The target is a DUF2384 domain-containing protein from Hyphomicrobiales: MSNLARKQTADNLRGRAGILAEAEAAALSGSALRLAPSRVKAALAPHFDANEIESVVAPHRTLQRRVARGEALTEDESDRAVRLARIADHAERVFGDSDKAGRWLRKPVPALHGRTPVELLQTETGARKVEDELIRIDHGIFG

The starting design is a 65-residue minibinder: MSAIEYLAEAVKYPGLSPETRRRAYDLLEVWGRGEGENNPEFYRALLETVQAIDREAEEAERRRQ

Modelled complex:
Amino acid sequence: MSNLARKQTADNLRGRAGILAEAEAAALSGSALRLAPSRVKAALAPHFDANEIESVVAPHRTLQRRVARGEALTEDESDRAVRLARIADHAERVFGDSDKAGRWLRKPVPALHGRTPVELLQTETGARKVEDELIRIDHGIFG
Amino acid sequence: MSAIEYLAEAVKYPGLSPETRRRAYDLLEVWGRGEGENNPEFYRALLETVQAIDREAEEAERRRQ
Repeated sequence: MSNLARKQTADNLRGRAGILAEAEAAALSGSALRLAPSRVKAALAPHFDANEIESVVAPHRTLQRRVARGEALTEDESDRAVRLARIADHAERVFGDSDKAGRWLRKPVPALHGRTPVELLQTETGARKVEDELIRIDHGIFG
Repeated sequence: MSAIEYLAEAVKYPGLSPETRRRAYDLLEVWGRGEGENNPEFYRALLETVQAIDREAEEAERRRQ
């Protein structure tokens, strides 16, 4: 793997990793988490398109308004962004490759009853099912 | 990756202000001495430092484009 490819991979991880680090630090300090919309869009873009981000985090008009006004996301919006970041981060660790992780997130998965992981990330319960499946894949459960 | 592991990697990137880099190294030293775990003030300082690092890294990235 070339130095450029390794640097690009590290930069992508740093984007999501920064959001996850901020979320952890906020939780353990008892602070409210309010992420910048531009950071969320940049960090999630490698794995999620704008429609997917907007369907989970906040509607298009809301995100557009917050960017234009320099406003942070609410705590609830920020938590939903962390949900996406955590799942993308987990998928990358399981598959070892950003492109493979992205493809998996969009394909129908039999263990998820033919739904795609992206579809299930709309709710916290759905996200838990996606995470459970990633854990099973990571531990090498074979049929 | 934990927030402290993120901090240890993040200090290596160019574009950090001297102040932010110094704060990051100070936090890493405190953690290395075992004095940060279960300390809310440590995590508050960590949060502020991570936020500064991310802001400065994002600014450096945009200047390259």

The site is largely helical and lies near the target's N-terminus. From the binder's first helix, A3 and Y6 cover target A17, G18, A21 and E24. From its third helix, Y43, L46, L47 and V50 lie along the target between A21 and S29, while Q51 hydrogen-bonds to target E22 and D54 forms a salt bridge with target R39. Every structure and binding effect here is computed rather than measured. Each mutant is made from, and compared with, the parent, meaning the best design so far.

For the Y6S mutant, predicted affinity for the target falls sharply relative to the parent. The tyrosine ring lies over target A17, G18 and A21, small residues that leave room for a broad side chain. With serine, the binder cannot be placed reliably on the target, probably because so short a residue leaves this patch uncovered.

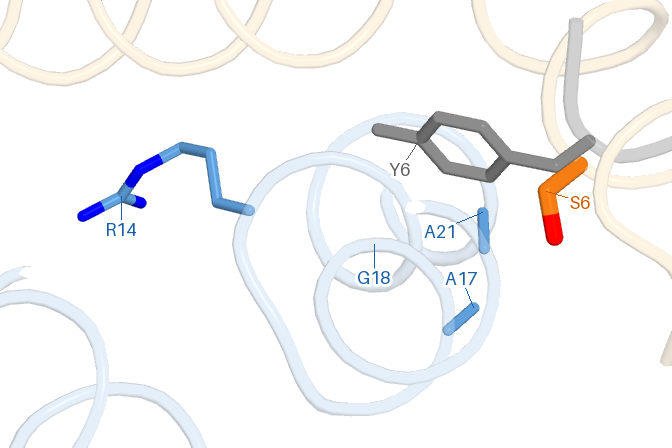
Y6S beside target R14, A17, G18 and A21, with the old side chain in gray, the new one in orange and the target's residues in blue. Each close-up shows one of several predicted models, with close polar atoms joined by dashes; only those that persist from model to model count as bonds in the text.

Q51N, compared with the parent, is predicted to reduce affinity. Glutamine rests against target E22 and hydrogen-bonds to it, whereas asparagine only grazes target E22 and R39. The amide is the same but the chain is one methylene shorter, so reach is the likely problem.

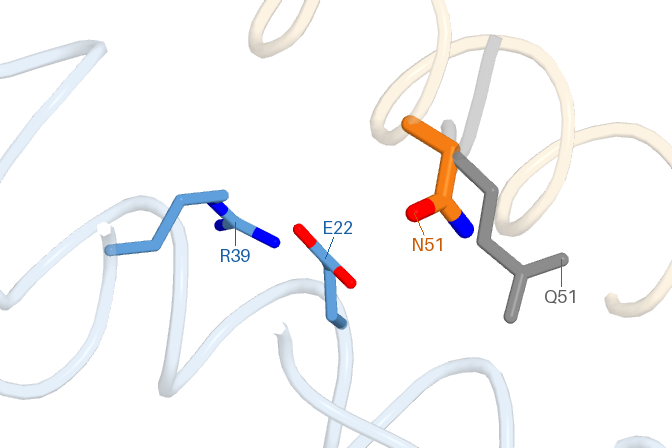
Q51N shown with target E22 and R39.

Mutant Y6D has a far lower computed affinity than the parent. The ring over target A17, G18 and A21 is again removed, and again no dependable binding arrangement emerges. Serine and aspartate are both small and polar, which points to the loss of aromatic surface more than to the added charge.

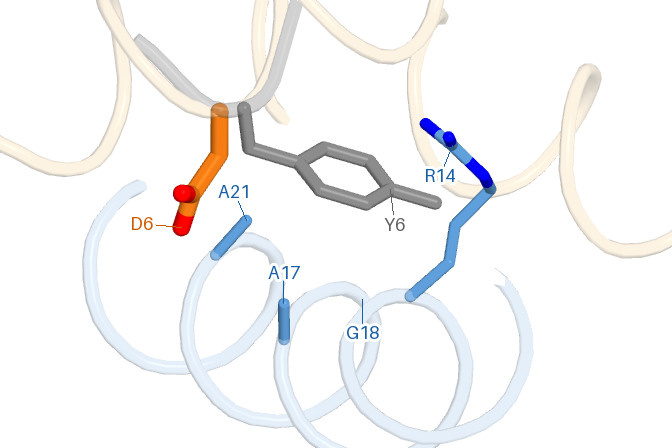
Y6D, laid onto the parent's pose, with target R14, A17, G18 and A21.

Introducing A3L is expected to lower binding. Leucine keeps alanine's contacts with target A21 and E24, including the backbone hydrogen bond to E24, and extends to target A25. Binder L46, however, loses its own contact with A25. The larger side chain may simply crowd a region that is already filled.

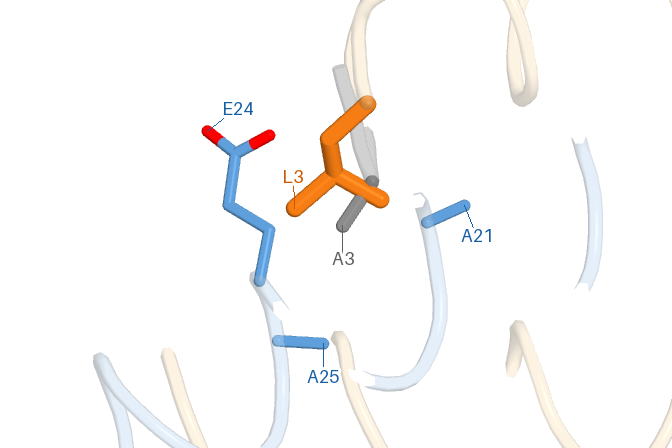
A3L shown with target A21, E24 and A25.

It seems from the prediction that the Y43W mutant binds more strongly than the parent. Tyrosine meets target L28 and S29, and the larger indole holds both while reaching A25, plausibly covering more nonpolar surface. Binder L46 gives up A25 here too, so that loss need not be harmful. Farther away, binder Y13 meets target T9, and target R14 gains a salt bridge with binder D54 and a contact with binder E58. Y43W is carried forward.

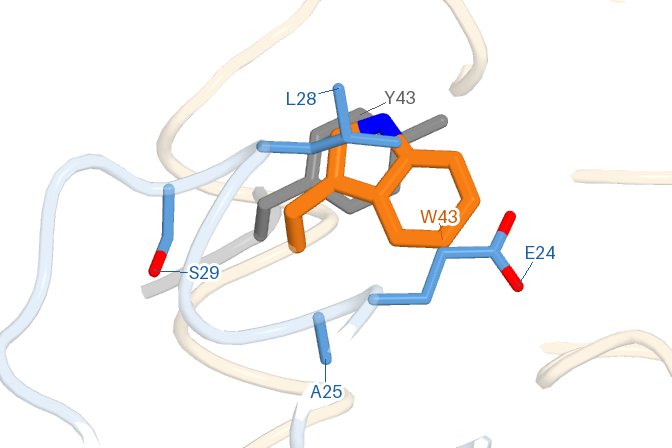
Y43W shown with target E24, A25, L28 and S29.

Seemingly, the W43R mutant's modelled affinity is far lower than that of its tryptophan parent. Arginine still touches target L28 and S29 and hydrogen-bonds to the L28 backbone, but it lets go of A25. Binder A3 and L47 lose their packing against target E24 and E22, respectively, and binder D54 loses its bridge to target R14, although binder A10 gains target L13. A flexible, charged chain appears a poor substitute for a flat ring here.

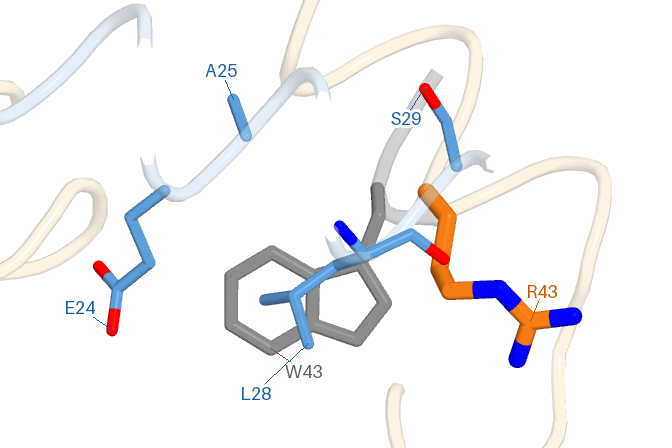
W43R shown with target E24, A25, L28 and S29.

For the A57V mutant, predicted affinity rises relative to the parent. This third-helix alanine touches only target R14, while valine also reaches target A10 and L13, suggesting that its branched side chain fills a nonpolar gap. Binder E9 now meets target T9 and L13 and hydrogen-bonds to N12, while target R14 loses its bridge to binder D54 and its packing with binder E58. A57V joins Y43W in the parent.

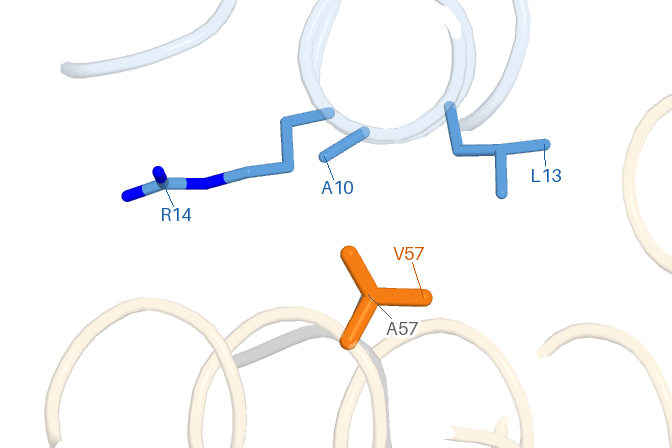
A57V shown with target A10, L13 and R14.

P40V, compared with the parent, is predicted to preserve affinity. Early in the third helix, proline only brushes target L28 and S29, and valine settles against S29. A small contact at the edge of the site apparently adds little, and the parent keeps P40.

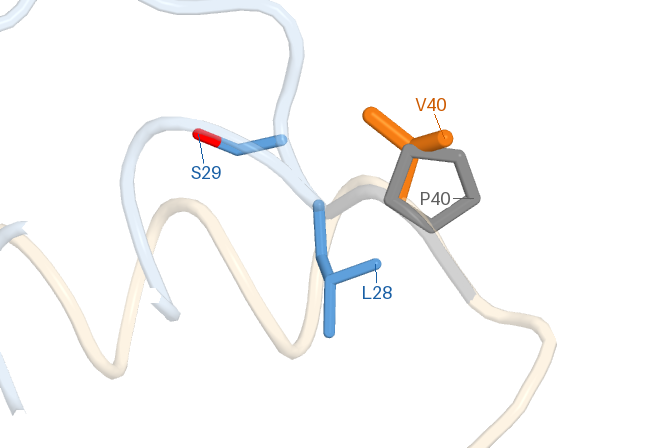
P40V shown with target L28 and S29.

Mutant A10M has a lower computed affinity than the parent. In the binder's first helix, alanine sits against target L13, while methionine lies against target R14 instead. Binder Y6 loses its packing and hydrogen bond with target L13, and binder E9 loses target T9. Binder D54 also comes near the like charge of target E22. The longer chain probably disturbs a close fit, and new contacts from binder M1 and L46 do not compensate.

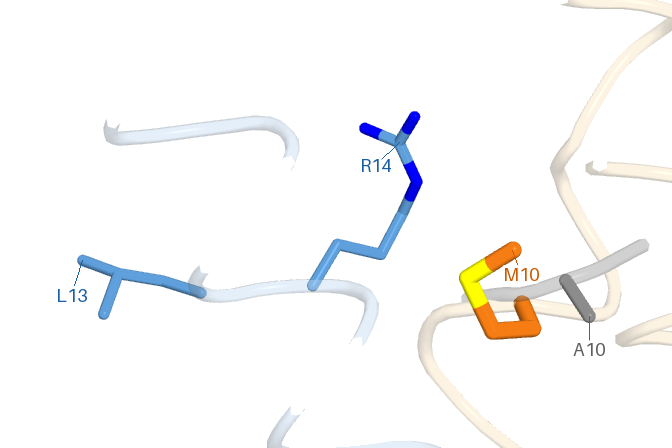
Binder edit A10M shown with target L13 and R14.

Introducing E9H is expected to leave binding intact. In the first helix, glutamate contacts target T9 and L13 and hydrogen-bonds to N12, whereas histidine merely skims L13. Target R14 meanwhile exchanges packing with binder E61 for packing with binder E58. The contacts of E9 seem to be worth little, though with nothing gained the parent keeps it.

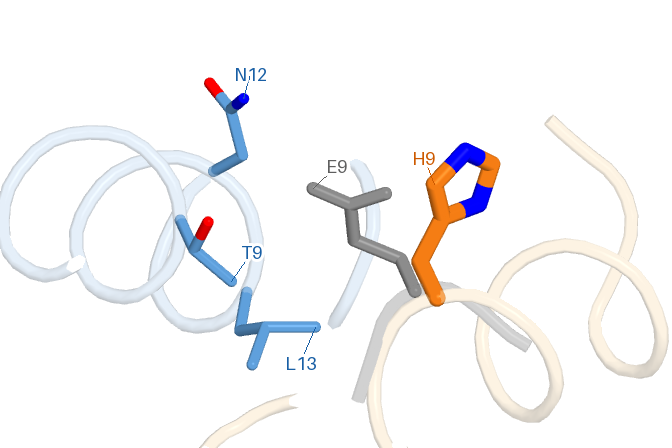
E9H shown with target T9, N12 and L13.

It seems that the P14W mutant, as modelled, binds less strongly than the parent. This loop proline rests against target M1 and R6, and tryptophan moves to target A10 and L13. Binder M1 loses target A17 and binder E9 loses target T9 and N12, although binder L46 regains target A25. The indole may be trading a useful contact for surface that binder V57 already covers.

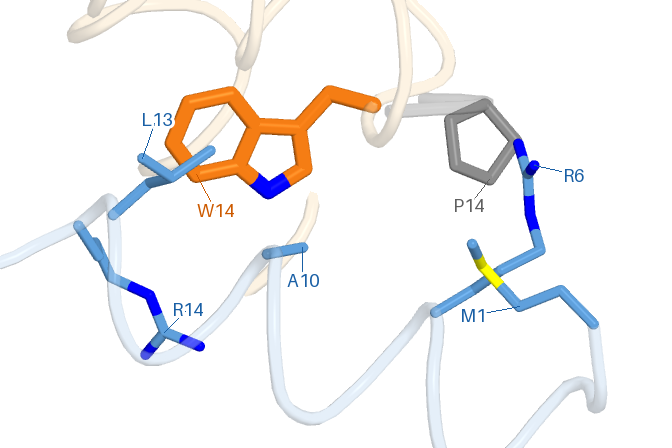
P14W shown with target M1, R6, A10, L13 and R14.

The E61P mutant's predicted affinity appears lower than the parent's. Late in the third helix, glutamate forms a salt bridge with target R6 and lies against target A10 and R14. Proline makes no lasting contact, and binder E9 also loses its hold on the target. The missing charge pair is one likely cost, and proline's tendency to disrupt helices may be another.

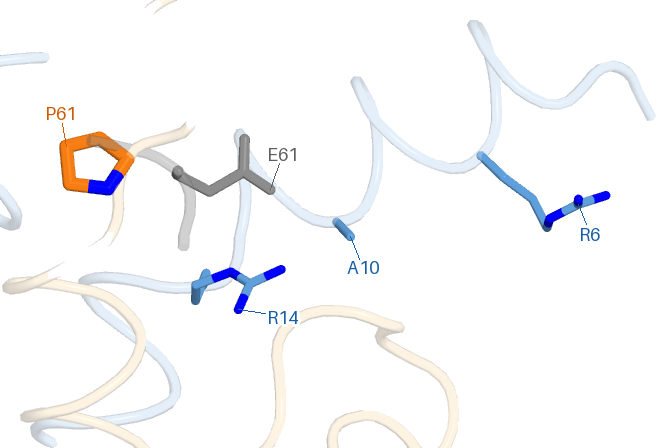
E61P shown with target R6, A10 and R14.

For the E61R mutant, computed affinity falls relative to the parent. Arginine still touches target R14 but now brings a like charge beside it. The bridge to target R6 and the contact with target A10 are gone, as are the contacts of binder E9. Since arginine suits a helix well, the two mutants at this position together suggest that glutamate's own interactions matter.

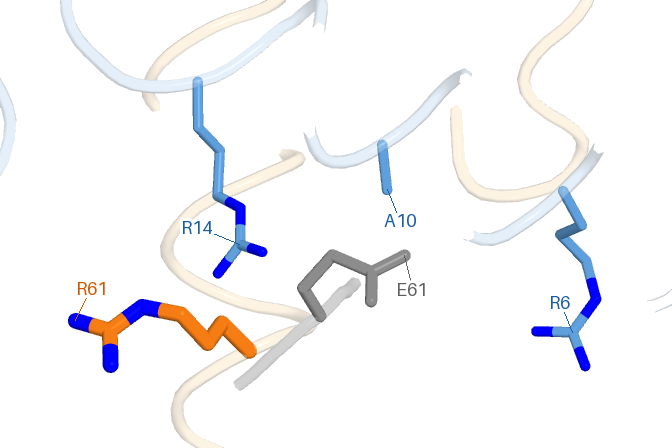
E61R shown with target R6, A10 and R14.

Q51R, compared with the parent, is predicted to leave affinity about the same. Arginine stays against target E22 and replaces the hydrogen bond with a salt bridge, while binder M1 gains a backbone hydrogen bond to target D89. Taken with Q51N, this suggests that a donor long enough to reach E22 matters more than its charge. The parent keeps Q51.

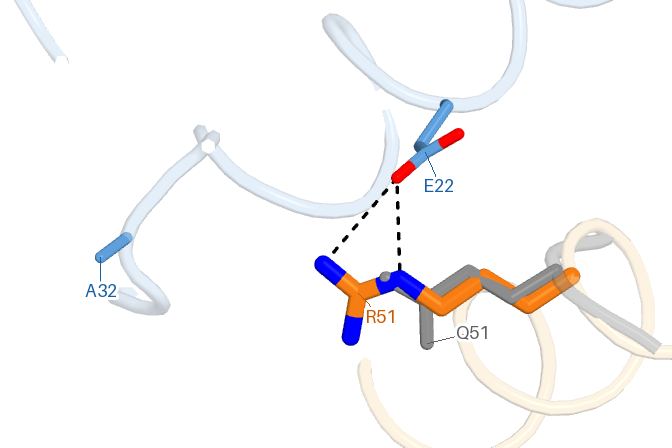
Q51R shown with target E22 and A32.

Mutant D54T has a computed affinity similar to the parent's. Threonine remains against target R39 without aspartate's salt bridge, and binder E9 loses its hydrogen bond to target N12. The bridge seems dispensable, perhaps because its attraction barely repays the cost of drawing charges out of water. The edit is not carried forward.

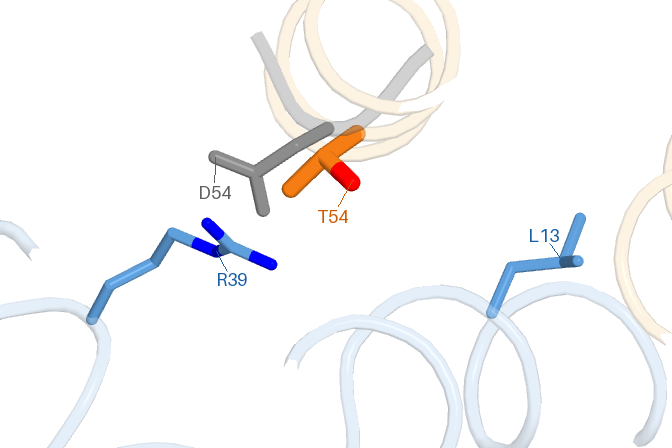
D54T shown with target L13 and R39.

Introducing D54Y is expected to raise binding. As with threonine, the salt bridge to target R39 and the hydrogen bond from binder E9 to target N12 disappear, but tyrosine lies against target R14 as well as R39. Aromatic rings pair well with arginine's flat guanidinium group and aliphatic stem, which may explain why tyrosine gains where threonine only breaks even. D54Y enters the parent.

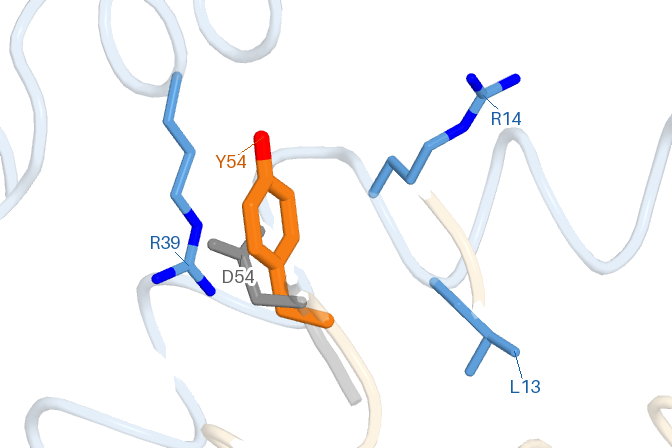
D54Y shown with target L13, R14 and R39.

It seems from the prediction that the E58Q mutant binds about as strongly as the parent. This third-helix glutamate forms a salt bridge with target R14, and glutamine instead hydrogen-bonds to that residue and rests against it. A neutral polar partner apparently serves about equally well, and E58 stays.

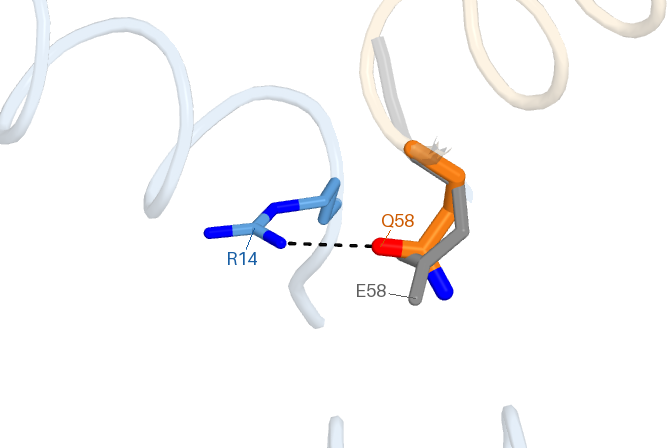
E58Q shown with target R14.

The best design overall carries Y43W, A57V and D54Y. It is predicted to bind far better than the starting design, and its interface is modelled with confidence.

Its sequence is: MSAIEYLAEAVKYPGLSPETRRRAYDLLEVWGRGEGENNPEFWRALLETVQAIYREVEEAERRRQ

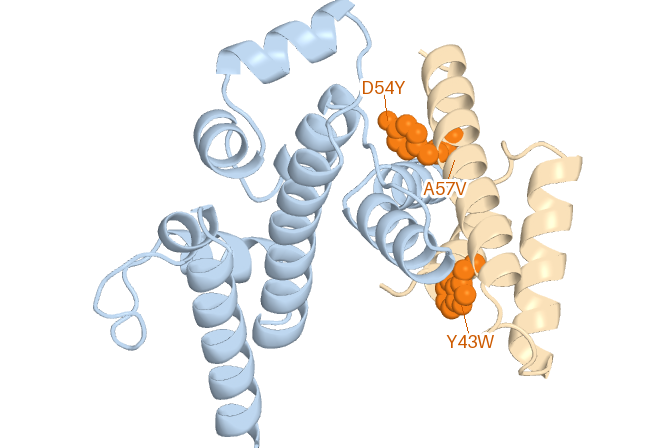
The whole final complex, with the target in pale blue, the binder in pale orange and the side chains of Y43W, A57V and D54Y as orange spheres.

Against this target, the predictions favor aromatic and nonpolar side chains sized to the surface beneath them. Binder position 6 wants a ring such as tyrosine over target A17, G18 and A21, and position 43 does best with tryptophan across target A25, L28 and S29. Valine suits position 57, beside target A10, L13 and R14, and tyrosine suits position 54, against target R14 and R39. Among the binder's polar residues, the predictions favor glutamate at 61, paired with target R6, and a long hydrogen-bond donor at 51 to reach target E22. Charge appears optional at binder positions 9, 54 and 58, so a salt bridge or hydrogen bond in a model is not always worth protecting.

The predictions argue against small polar residues at binder position 6, arginine at 43, a shortened side chain at 51, and proline or a positive charge at 61. They also discourage added bulk at positions 3, 10 and 14, where the larger residues tried make new contacts but displace existing ones.